# Reshaping a minibinder against a winged helix domain

The target is a winged helix-turn-helix domain-containing protein from the Terrabacteria group of bacteria, possibly one domain of a longer chain.

Target sequence: MAIPDFQAFMYPFLILLKDKKEHSLQEAYSFLAEHFQLTDEEKEERLPSGKQLVYHNRIGWARTYLSKAGLLRIVRRATFVITESGQELINDPSINKLSKNDLLKYKGIQTFLKSKE

Starting design, a 75-residue minibinder: DEDEDDDDEEAFYRRNKREIKDLLRRIKNALKSGASNKDVIRLVKIAIVLAEDAGDLFKKVVKRLRKLLRRLEAQ

Modelled complex:
Amino acid sequence: MAIPDFQAFMYPFLILLKDKKEHSLQEAYSFLAEHFQLTDEEKEERLPSGKQLVYHNRIGWARTYLSKAGLLRIVRRATFVITESGQELINDPSINKLSKNDLLKYKGIQTFLKSKE
Amino acid sequence: DEDEDDDDEEAFYRRNKREIKDLLRRIKNALKSGASNKDVIRLVKIAIVLAEDAGDLFKKVVKRLRKLLRRLEAQ
């Protein structure tokens, strides 16, 4: 009965993009909500300001980490395509989930975390 | 300009940083106004969850909030 943290959204986010076509953030919200079978209550839960939904926020962080790792590319506003690196990752049969620690090997992630401190 | 950049990475980051800052301000104001420890603890726990949802980006904020939480719970 809990919305997954952003890490849990990362791998299925890439699965949405596996067809190498452009996909929108709205598609990611719908796909991931269905993938994790989020309840209506969970889909309605908001951050304290009342302006953002919790699951949208966590999917947004998943998008940010995947983008900084170079596993997806933002081709225009709220629209993404998988990169070669992202494709290699989801084609690897030994990989079925991602954590933030799995991404530390990517220079883009290291730079991102340092630049925001 | 008029064309909205729906949820780009920089706007998303700034929006979340602003929400965290707003919660920190609410915690500070609650302490100054003499709110009960129970009320302040509730706000601090919410702020920790929001900051932790961003992974390691706000880990110094989380550290400070957990220190404050320990102090409040010891009272």
């Amino acid at each position: 009965m809990a919305i997954p943290d952003f890490q849990a959204f990362m791998y299925p986010f890439l699965i949405l993009l596996k067809d190498k076509k452009e996909h929108s953030l709205q598609e990611a919200y719908s796909f991931l909500a269905e993938h994790f079978q989020l309840t209506d209550e969970e889909k309605e839960e908001r951050l304290p300001s009342g302006k953002q939904l919790v699951y949208h926020n966590r999917i947004g962080w998943a998008r940010t980490y995947l983008s900084k790792a170079g596993l997806l590319r933002i081709v225009r506003r709220a629209t993404f395509v998988i990169t070669e690196s992202g494709q290699e990752l989801i084609n690897d049969p030994s990989i079925n989930k991602l954590s933030k620690n799995d991404l530390l090997k990517y220079k883009g992630i290291q730079t991102f975390l340092k630049s925001k401190e | 300009d008029e064309d909205e950049d729906d949820d780009d990475e920089e706007a998303f980051y700034r929006r979340n940083k602003r929400e965290i800052k707003d919660l920190l301000r609410r915690i500070k104001n609650a302490l100054k106004s003499g709110a009960s420890n129970k009320d302040v603890i509730r706000l601090v726990k919410i702020a920790i969850v929001l900051a932790e949802d961003a992974g390691d980006l706000f880990k110094k904020v989380v550290k400070r909030l957990r220190k404050l939480l320990r102090r409040l719970e010891a009272q």

The site spanned the target's helical stretch from Asn57 to Lys68, a loop from Leu47 to Gln52, and residues near the C-terminus. All structures were computed, and every effect was judged by comparing modelled interfaces rather than by experiment. Each trial altered the template, meaning the best binder up to that point.

## Trial 1: F12M and A54P

The binder's Phe12, in helix 1, lay against the target's Asn57, Gly60 and Trp61. Ala54, in helix 2, touched target Trp61 and formed a backbone hydrogen bond to Tyr65. Introduced into the template, F12M and A54P produced a large loss in predicted binding and were discarded. Met12 no longer reached target Asn57. Pro54 kept alanine's contacts, but proline lacks an amide hydrogen and may have strained the helix.

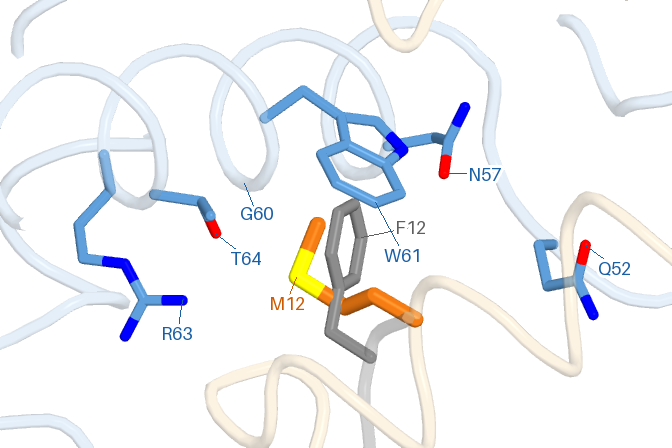
F12M near target Asn57, Gly60 and Trp61, with the old side chain gray, the new one orange and target residues blue. The close-ups each come from a single predicted structure, whose polar contacts are dashed; some don't hold up in repeat predictions, and the text doesn't count them.

## Trial 2: D6E and E9D

The binder's Asp6, in a loop, grazed target Arg77 and Ala78. Glu9, in helix 1, touched target Arg63, Thr64 and Ile74, hydrogen-bonded to Ser67 and paired with Lys68. Next to the template, the D6E/E9D variant was predicted to bind better, and it became the template. Glu6 made no lasting contact, while Asp9 formed a salt bridge with target Arg63 and hydrogen bonds to Thr64 and Ser67. The shorter acid probably fitted this polar patch more closely.

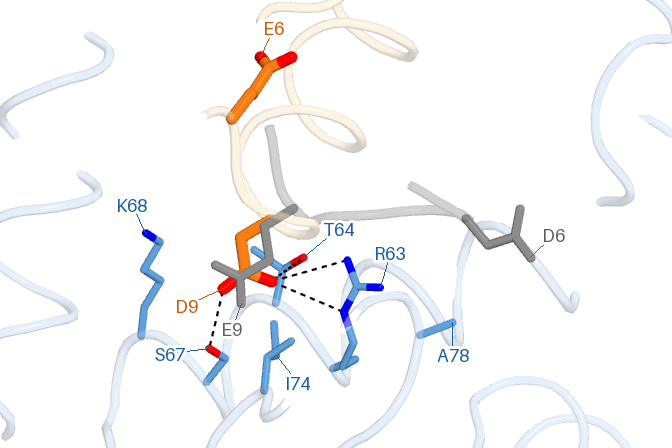
E9D and D6E with target Arg63, Thr64, Ser67, Lys68 and Ala78.

## Trial 3: V49T and A54R

In the binder's helix 2, Val49 brushed target Arg58, and Ala54 met Trp61 and Tyr65. Swapping in V49T and A54R left a weaker predicted binder, so the template stayed. Thr49 touched target Pro48. Arg54 still met target Trp61 but lost the backbone bond to Tyr65, suggesting that the long side chain fitted poorly.

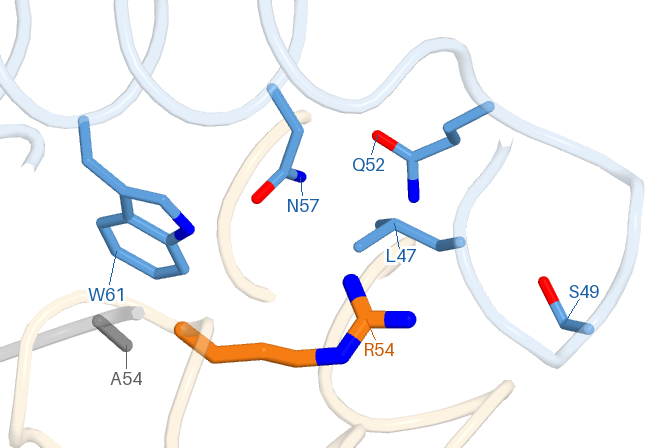
A54R with target Gln52, Asn57 and Trp61.

## Trial 4: F12M and Y13D

The binder's Phe12 covered target Asn57, Gly60 and Trp61, while Tyr13 rested on Lys116. After F12M and Y13D, the computed affinity was about the same, and neither was kept. The binder shifted, with Met12 retaining phenylalanine's partners and Asp13 only skimming target Trp61 and Phe112. Neither aromatic ring seemed essential, which cast suspicion on the proline in trial 1.

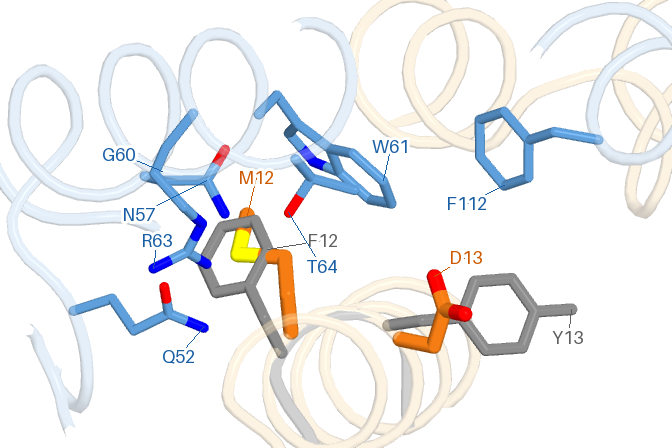
F12M and Y13D with target Asn57, Gly60, Trp61 and Phe112.

## Trial 5: F12Y and A54V

The binder's Phe12 and Ala54 both contacted target Trp61. Introduced into the template, F12Y and A54V caused a steep drop in predicted binding and were rejected. The variant could not be placed reliably on the target, so contacts offered no explanation.

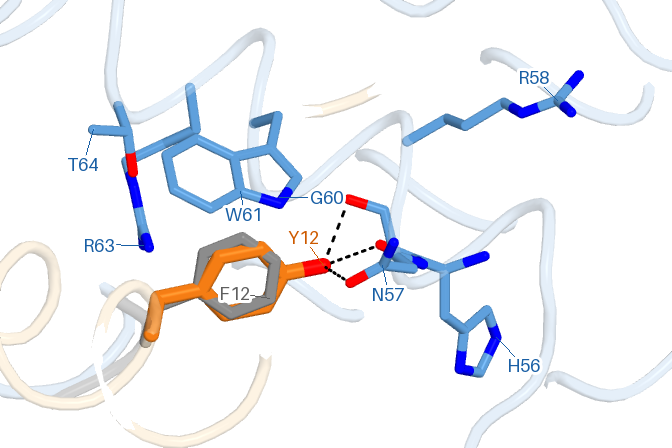
F12Y with target Asn57, Gly60, Trp61 and Arg63.

## Trial 6: D9E and G55R

The binder's Asp9 engaged target Arg63, Thr64, Ser67 and Lys68; Gly55, in a loop, lightly touched Phe6, Tyr65 and Lys100. Next to the template, the D9E/G55R variant was expected to bind far worse and was dropped. In a shifted pose, Arg55 reached target Phe112 and Leu113, while Glu9 paired with Lys68 and touched Ile74 but lost aspartate's hydrogen bonds. This agreed with a preference for the shorter acid, though losing glycine's flexibility may also have hurt.

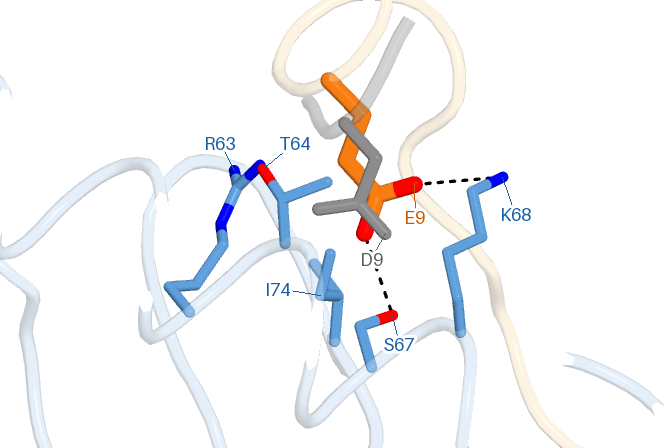
D9E with target Arg63, Thr64, Ser67, Lys68 and Ile74.

## Trial 7: F12E and D53W

The binder's Phe12 lay over target Asn57, Gly60 and Trp61, and Asp53, in helix 2, formed a salt bridge with Arg58. Swapping in F12E and D53W gave a stronger predicted binder, the new template. The pose shifted. Glu12 kept target Gly60 and Trp61 and added a salt bridge to Arg63. Trp53 lay against target Phe6, Arg58 and Trp61, taking over the backbone bond to Tyr65 from the binder's Ala54. Both the charge pairing and the nonpolar contact plausibly helped.

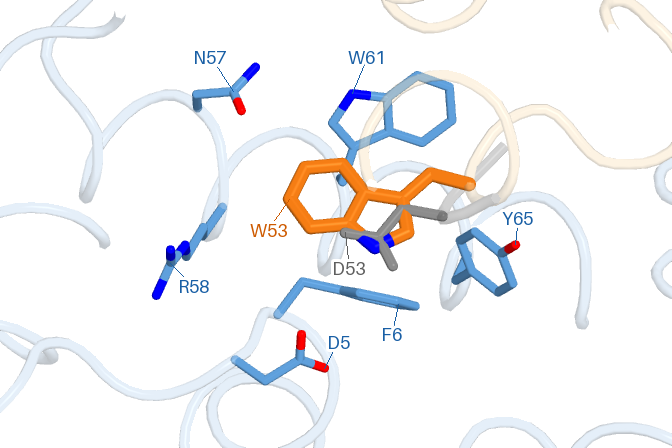
D53W with target Phe6, Arg58, Trp61 and Tyr65, the old binder laid onto the new pose.

## Trial 8: E12F and I46Q

The binder's Glu12 paired with target Arg63, and Ile46, in helix 2, rested on Pro48. After E12F and I46Q, the modelled affinity was much lower, and the template stood. The binder moved, and Phe12 regained target Asn57 but could not replace the salt bridge. Gln46 still touched target Pro48, although its polar amide probably suited that nonpolar ring less well.

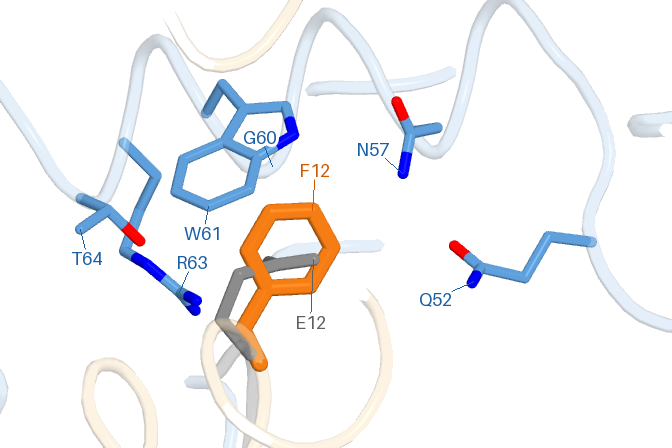
E12F with target Asn57, Gly60, Trp61 and Arg63.

## Trial 9: E4R and E19Q

The binder's Glu4, in a loop, touched target Arg77 and made a backbone hydrogen bond with it. Glu19, in helix 1, touched target Leu47 and hydrogen-bonded to Ser49 and Gln52. Introduced into the template, E4R and E19Q sharply reduced predicted binding and were set aside. The pose changed: Arg4 scarcely reached target Arg77, Gln19 lost Gln52, and the binder's Asp8 lost its salt bridge to Arg63. Like-charge repulsion near target Arg77 may have contributed.

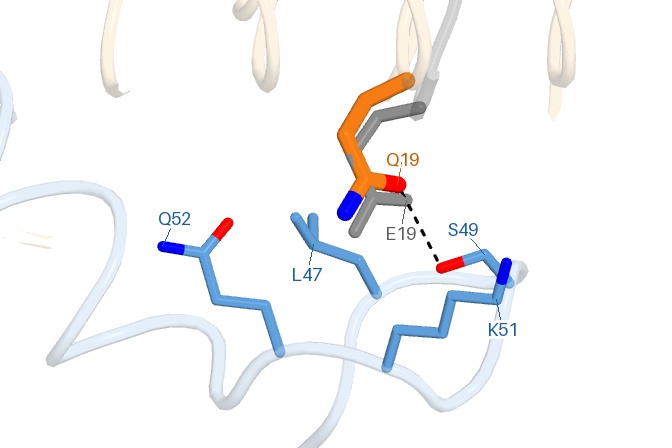
E19Q with target Leu47, Ser49, Lys51 and Gln52.

## Trial 10: W53L and D56V

The binder's Trp53 contacted target Phe6, Arg58, Trp61 and Tyr65. Asp56, in helix 3, shared a backbone hydrogen bond with target Leu113. Next to the template, the W53L/D56V variant was predicted to bind worse and was not retained. Leu53 kept every partner except target Arg58. Val56 touched target Lys114 but lost the backbone bond, a possible cause of the decline.

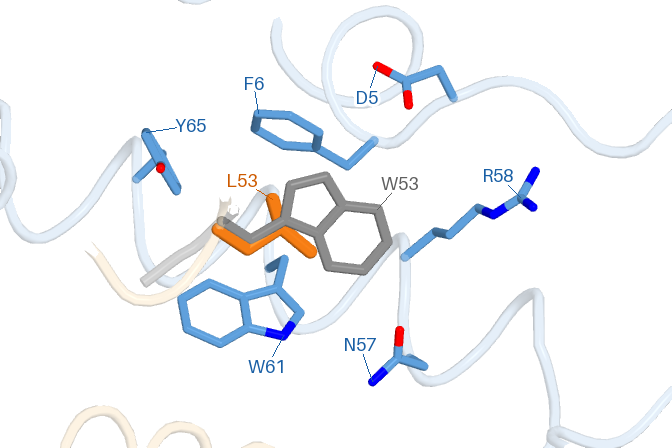
W53L with target Phe6, Arg58, Trp61 and Tyr65.

## Trial 11: L23M and D56M

The binder's Leu23, in helix 1, sat against target Pro48, and Asp56 was bonded to the Leu113 backbone. Swapping in L23M and D56M left a much weaker predicted binder, which was discarded. Met23 preserved its contact, while Met56, like valine, traded the backbone bond for contact with target Lys114. Aspartate may suit this lysine-rich stretch better than a nonpolar residue.

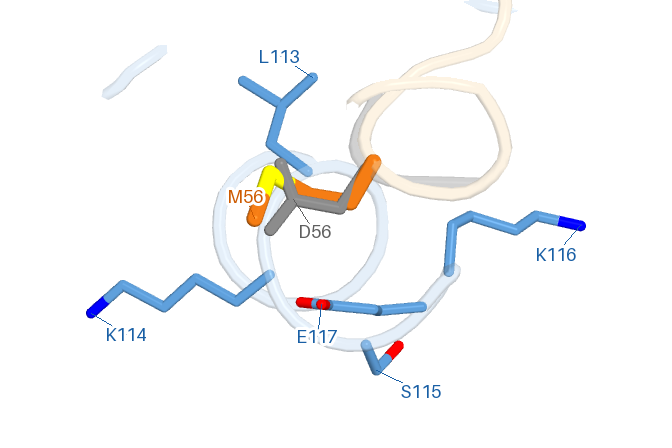
D56M with target Leu113, Lys114, Ser115 and Lys116.

## Trial 12: R15T and E19M

The binder's Arg15, in helix 1, touched target Gln52 and lay near the like-charged Arg63; Glu19 hydrogen-bonded to Ser49 and Gln52. After R15T and E19M, the predicted affinity was far lower, and the template was unchanged. No dependable binding arrangement emerged. Methionine cannot reproduce glutamate's hydrogen bonds, but the cause remained uncertain.

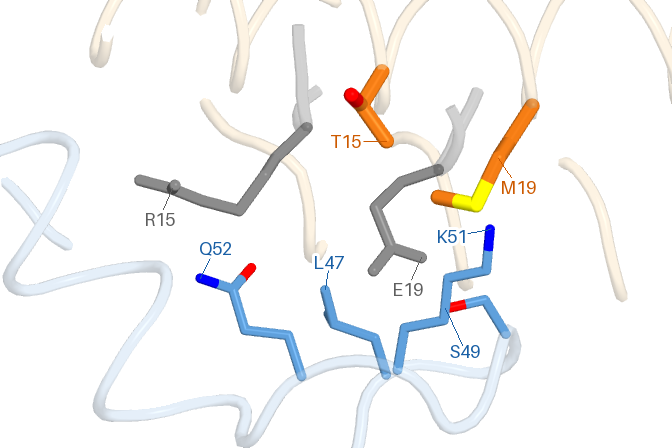
E19M and R15T with target Leu47, Ser49, Lys51 and Gln52.

## Trial 13: W53A and L57V

The binder's Trp53 lay against target Phe6, Arg58 and Trp61, while Leu57, in helix 3, only grazed Ser115. Introduced into the template, W53A and L57V produced a gain in predicted binding and were carried forward. Ala53 kept target Phe6, Trp61 and the backbone bond to Tyr65, and Val57 settled against Leu113 and Lys116. The binder's Leu50 and Ala54 regained target Leu47 and Trp61, respectively. Smaller side chains may have allowed closer seating; tryptophan's bulk was apparently dispensable.

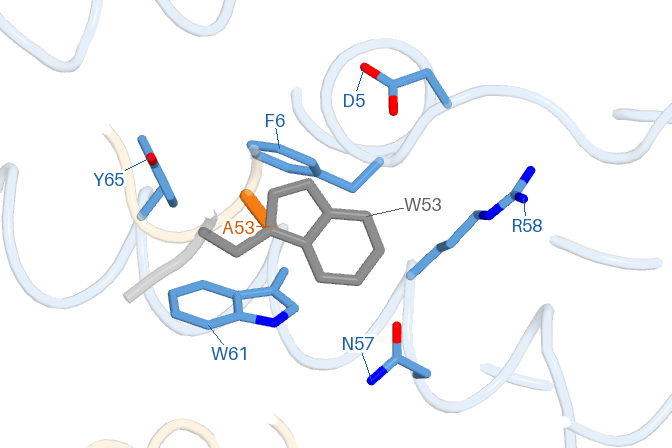
W53A with target Phe6, Arg58, Trp61 and Tyr65.

## Trial 14: R15F and D22E

In the binder's helix 1, Arg15 touched target Gln52 and Asp22 touched Ser49. Next to the template, the R15F/D22E variant was modelled as binding much worse and was rejected. Phe15 spread over target Leu47, Lys51 and Gln52, but Glu22 had no stable partner and the binder's Glu19 lost its hydrogen bond to Gln52. The added nonpolar contact seemingly failed to offset these losses.

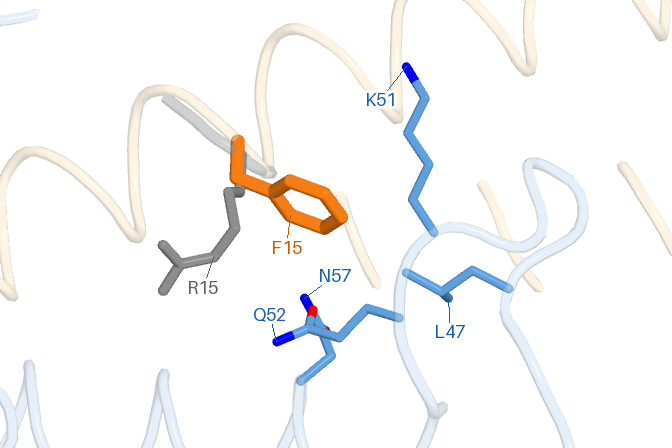
R15F with target Leu47, Lys51 and Gln52.

## Trial 15: L43F and L50I

In the binder's helix 2, Leu43 contacted target Pro48 and Leu50 contacted Leu47. Swapping in L43F and L50I greatly weakened predicted binding, so both leucines stayed. The new residues kept the same partners, and only the binder's Val57 lost a contact, with target Leu113. The contacts did not explain so large a decline.

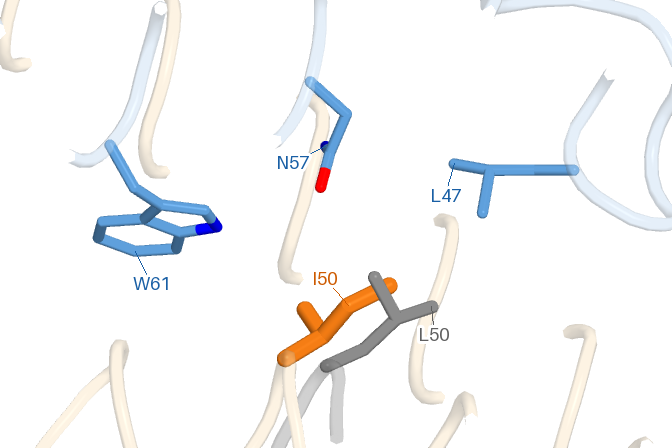
L50I with target Leu47, Asn57 and Trp61.

## Trial 16: E52D and A54V

In the binder's helix 2, Glu52 made a backbone hydrogen bond with target Lys100, and Ala54 touched Trp61. After E52D and A54V, the expected affinity was much lower, and neither was adopted. Asp52 added a salt bridge to target Lys100 and Val54 still met Trp61, but the binder's distant Asp8 lost Arg63 and Ile74. Every replacement of Ala54 accompanied a loss, suggesting limited room there, although none was tested alone.

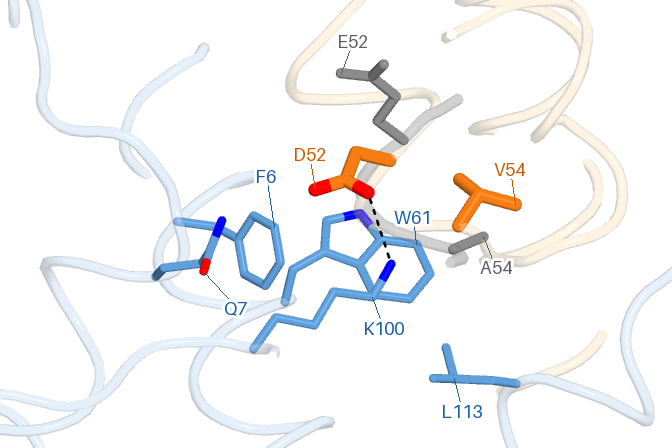
E52D and A54V with target Phe6, Trp61 and Lys100.

## What the target wants from a binder

The best design came from trial 13. Carrying D6E, E9D, F12E, D53A and L57V relative to the start, it was predicted to bind far better, with a confidently modelled interface.

Final sequence: DEDEDEDDDEAEYRRNKREIKDLLRRIKNALKSGASNKDVIRLVKIAIVLAEAAGDVFKKVVKRLRKLLRRLEAQ

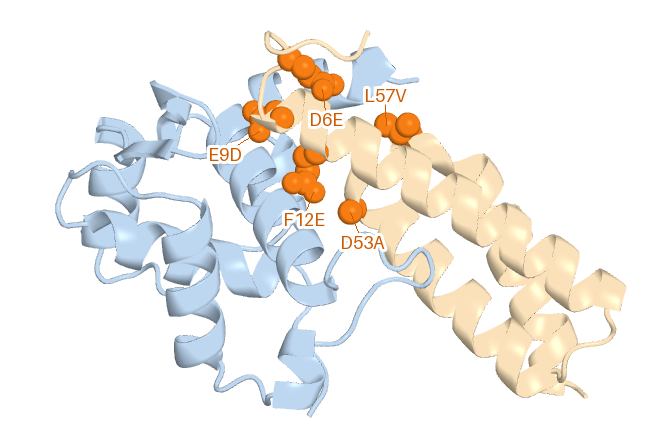
The final complex, with the target pale blue, the binder pale orange and side chains that differ from the start as orange spheres.

Because replacements came in pairs, single-position preferences remained inferences. The predictions favored acidic binder residues around target Arg63 and Lys68: Asp8, Glu12 and the short Asp9, which also hydrogen-bonded to Thr64 and Ser67. They favored keeping the binder's Arg15 and Glu19 beside the target's Ser49–Gln52 loop, and aliphatic Leu23, Leu43, Ile46 and Leu50 over its Leu47 and Pro48. Small nonpolar side chains suited the remaining surface, with Ala53 and Ala54 against target Trp61 and Val57 against Leu113 and Lys116.

The predictions argued against anything larger than alanine at binder position 54, nonpolar residues at 56, and removing the acids at 4, 12 or 19.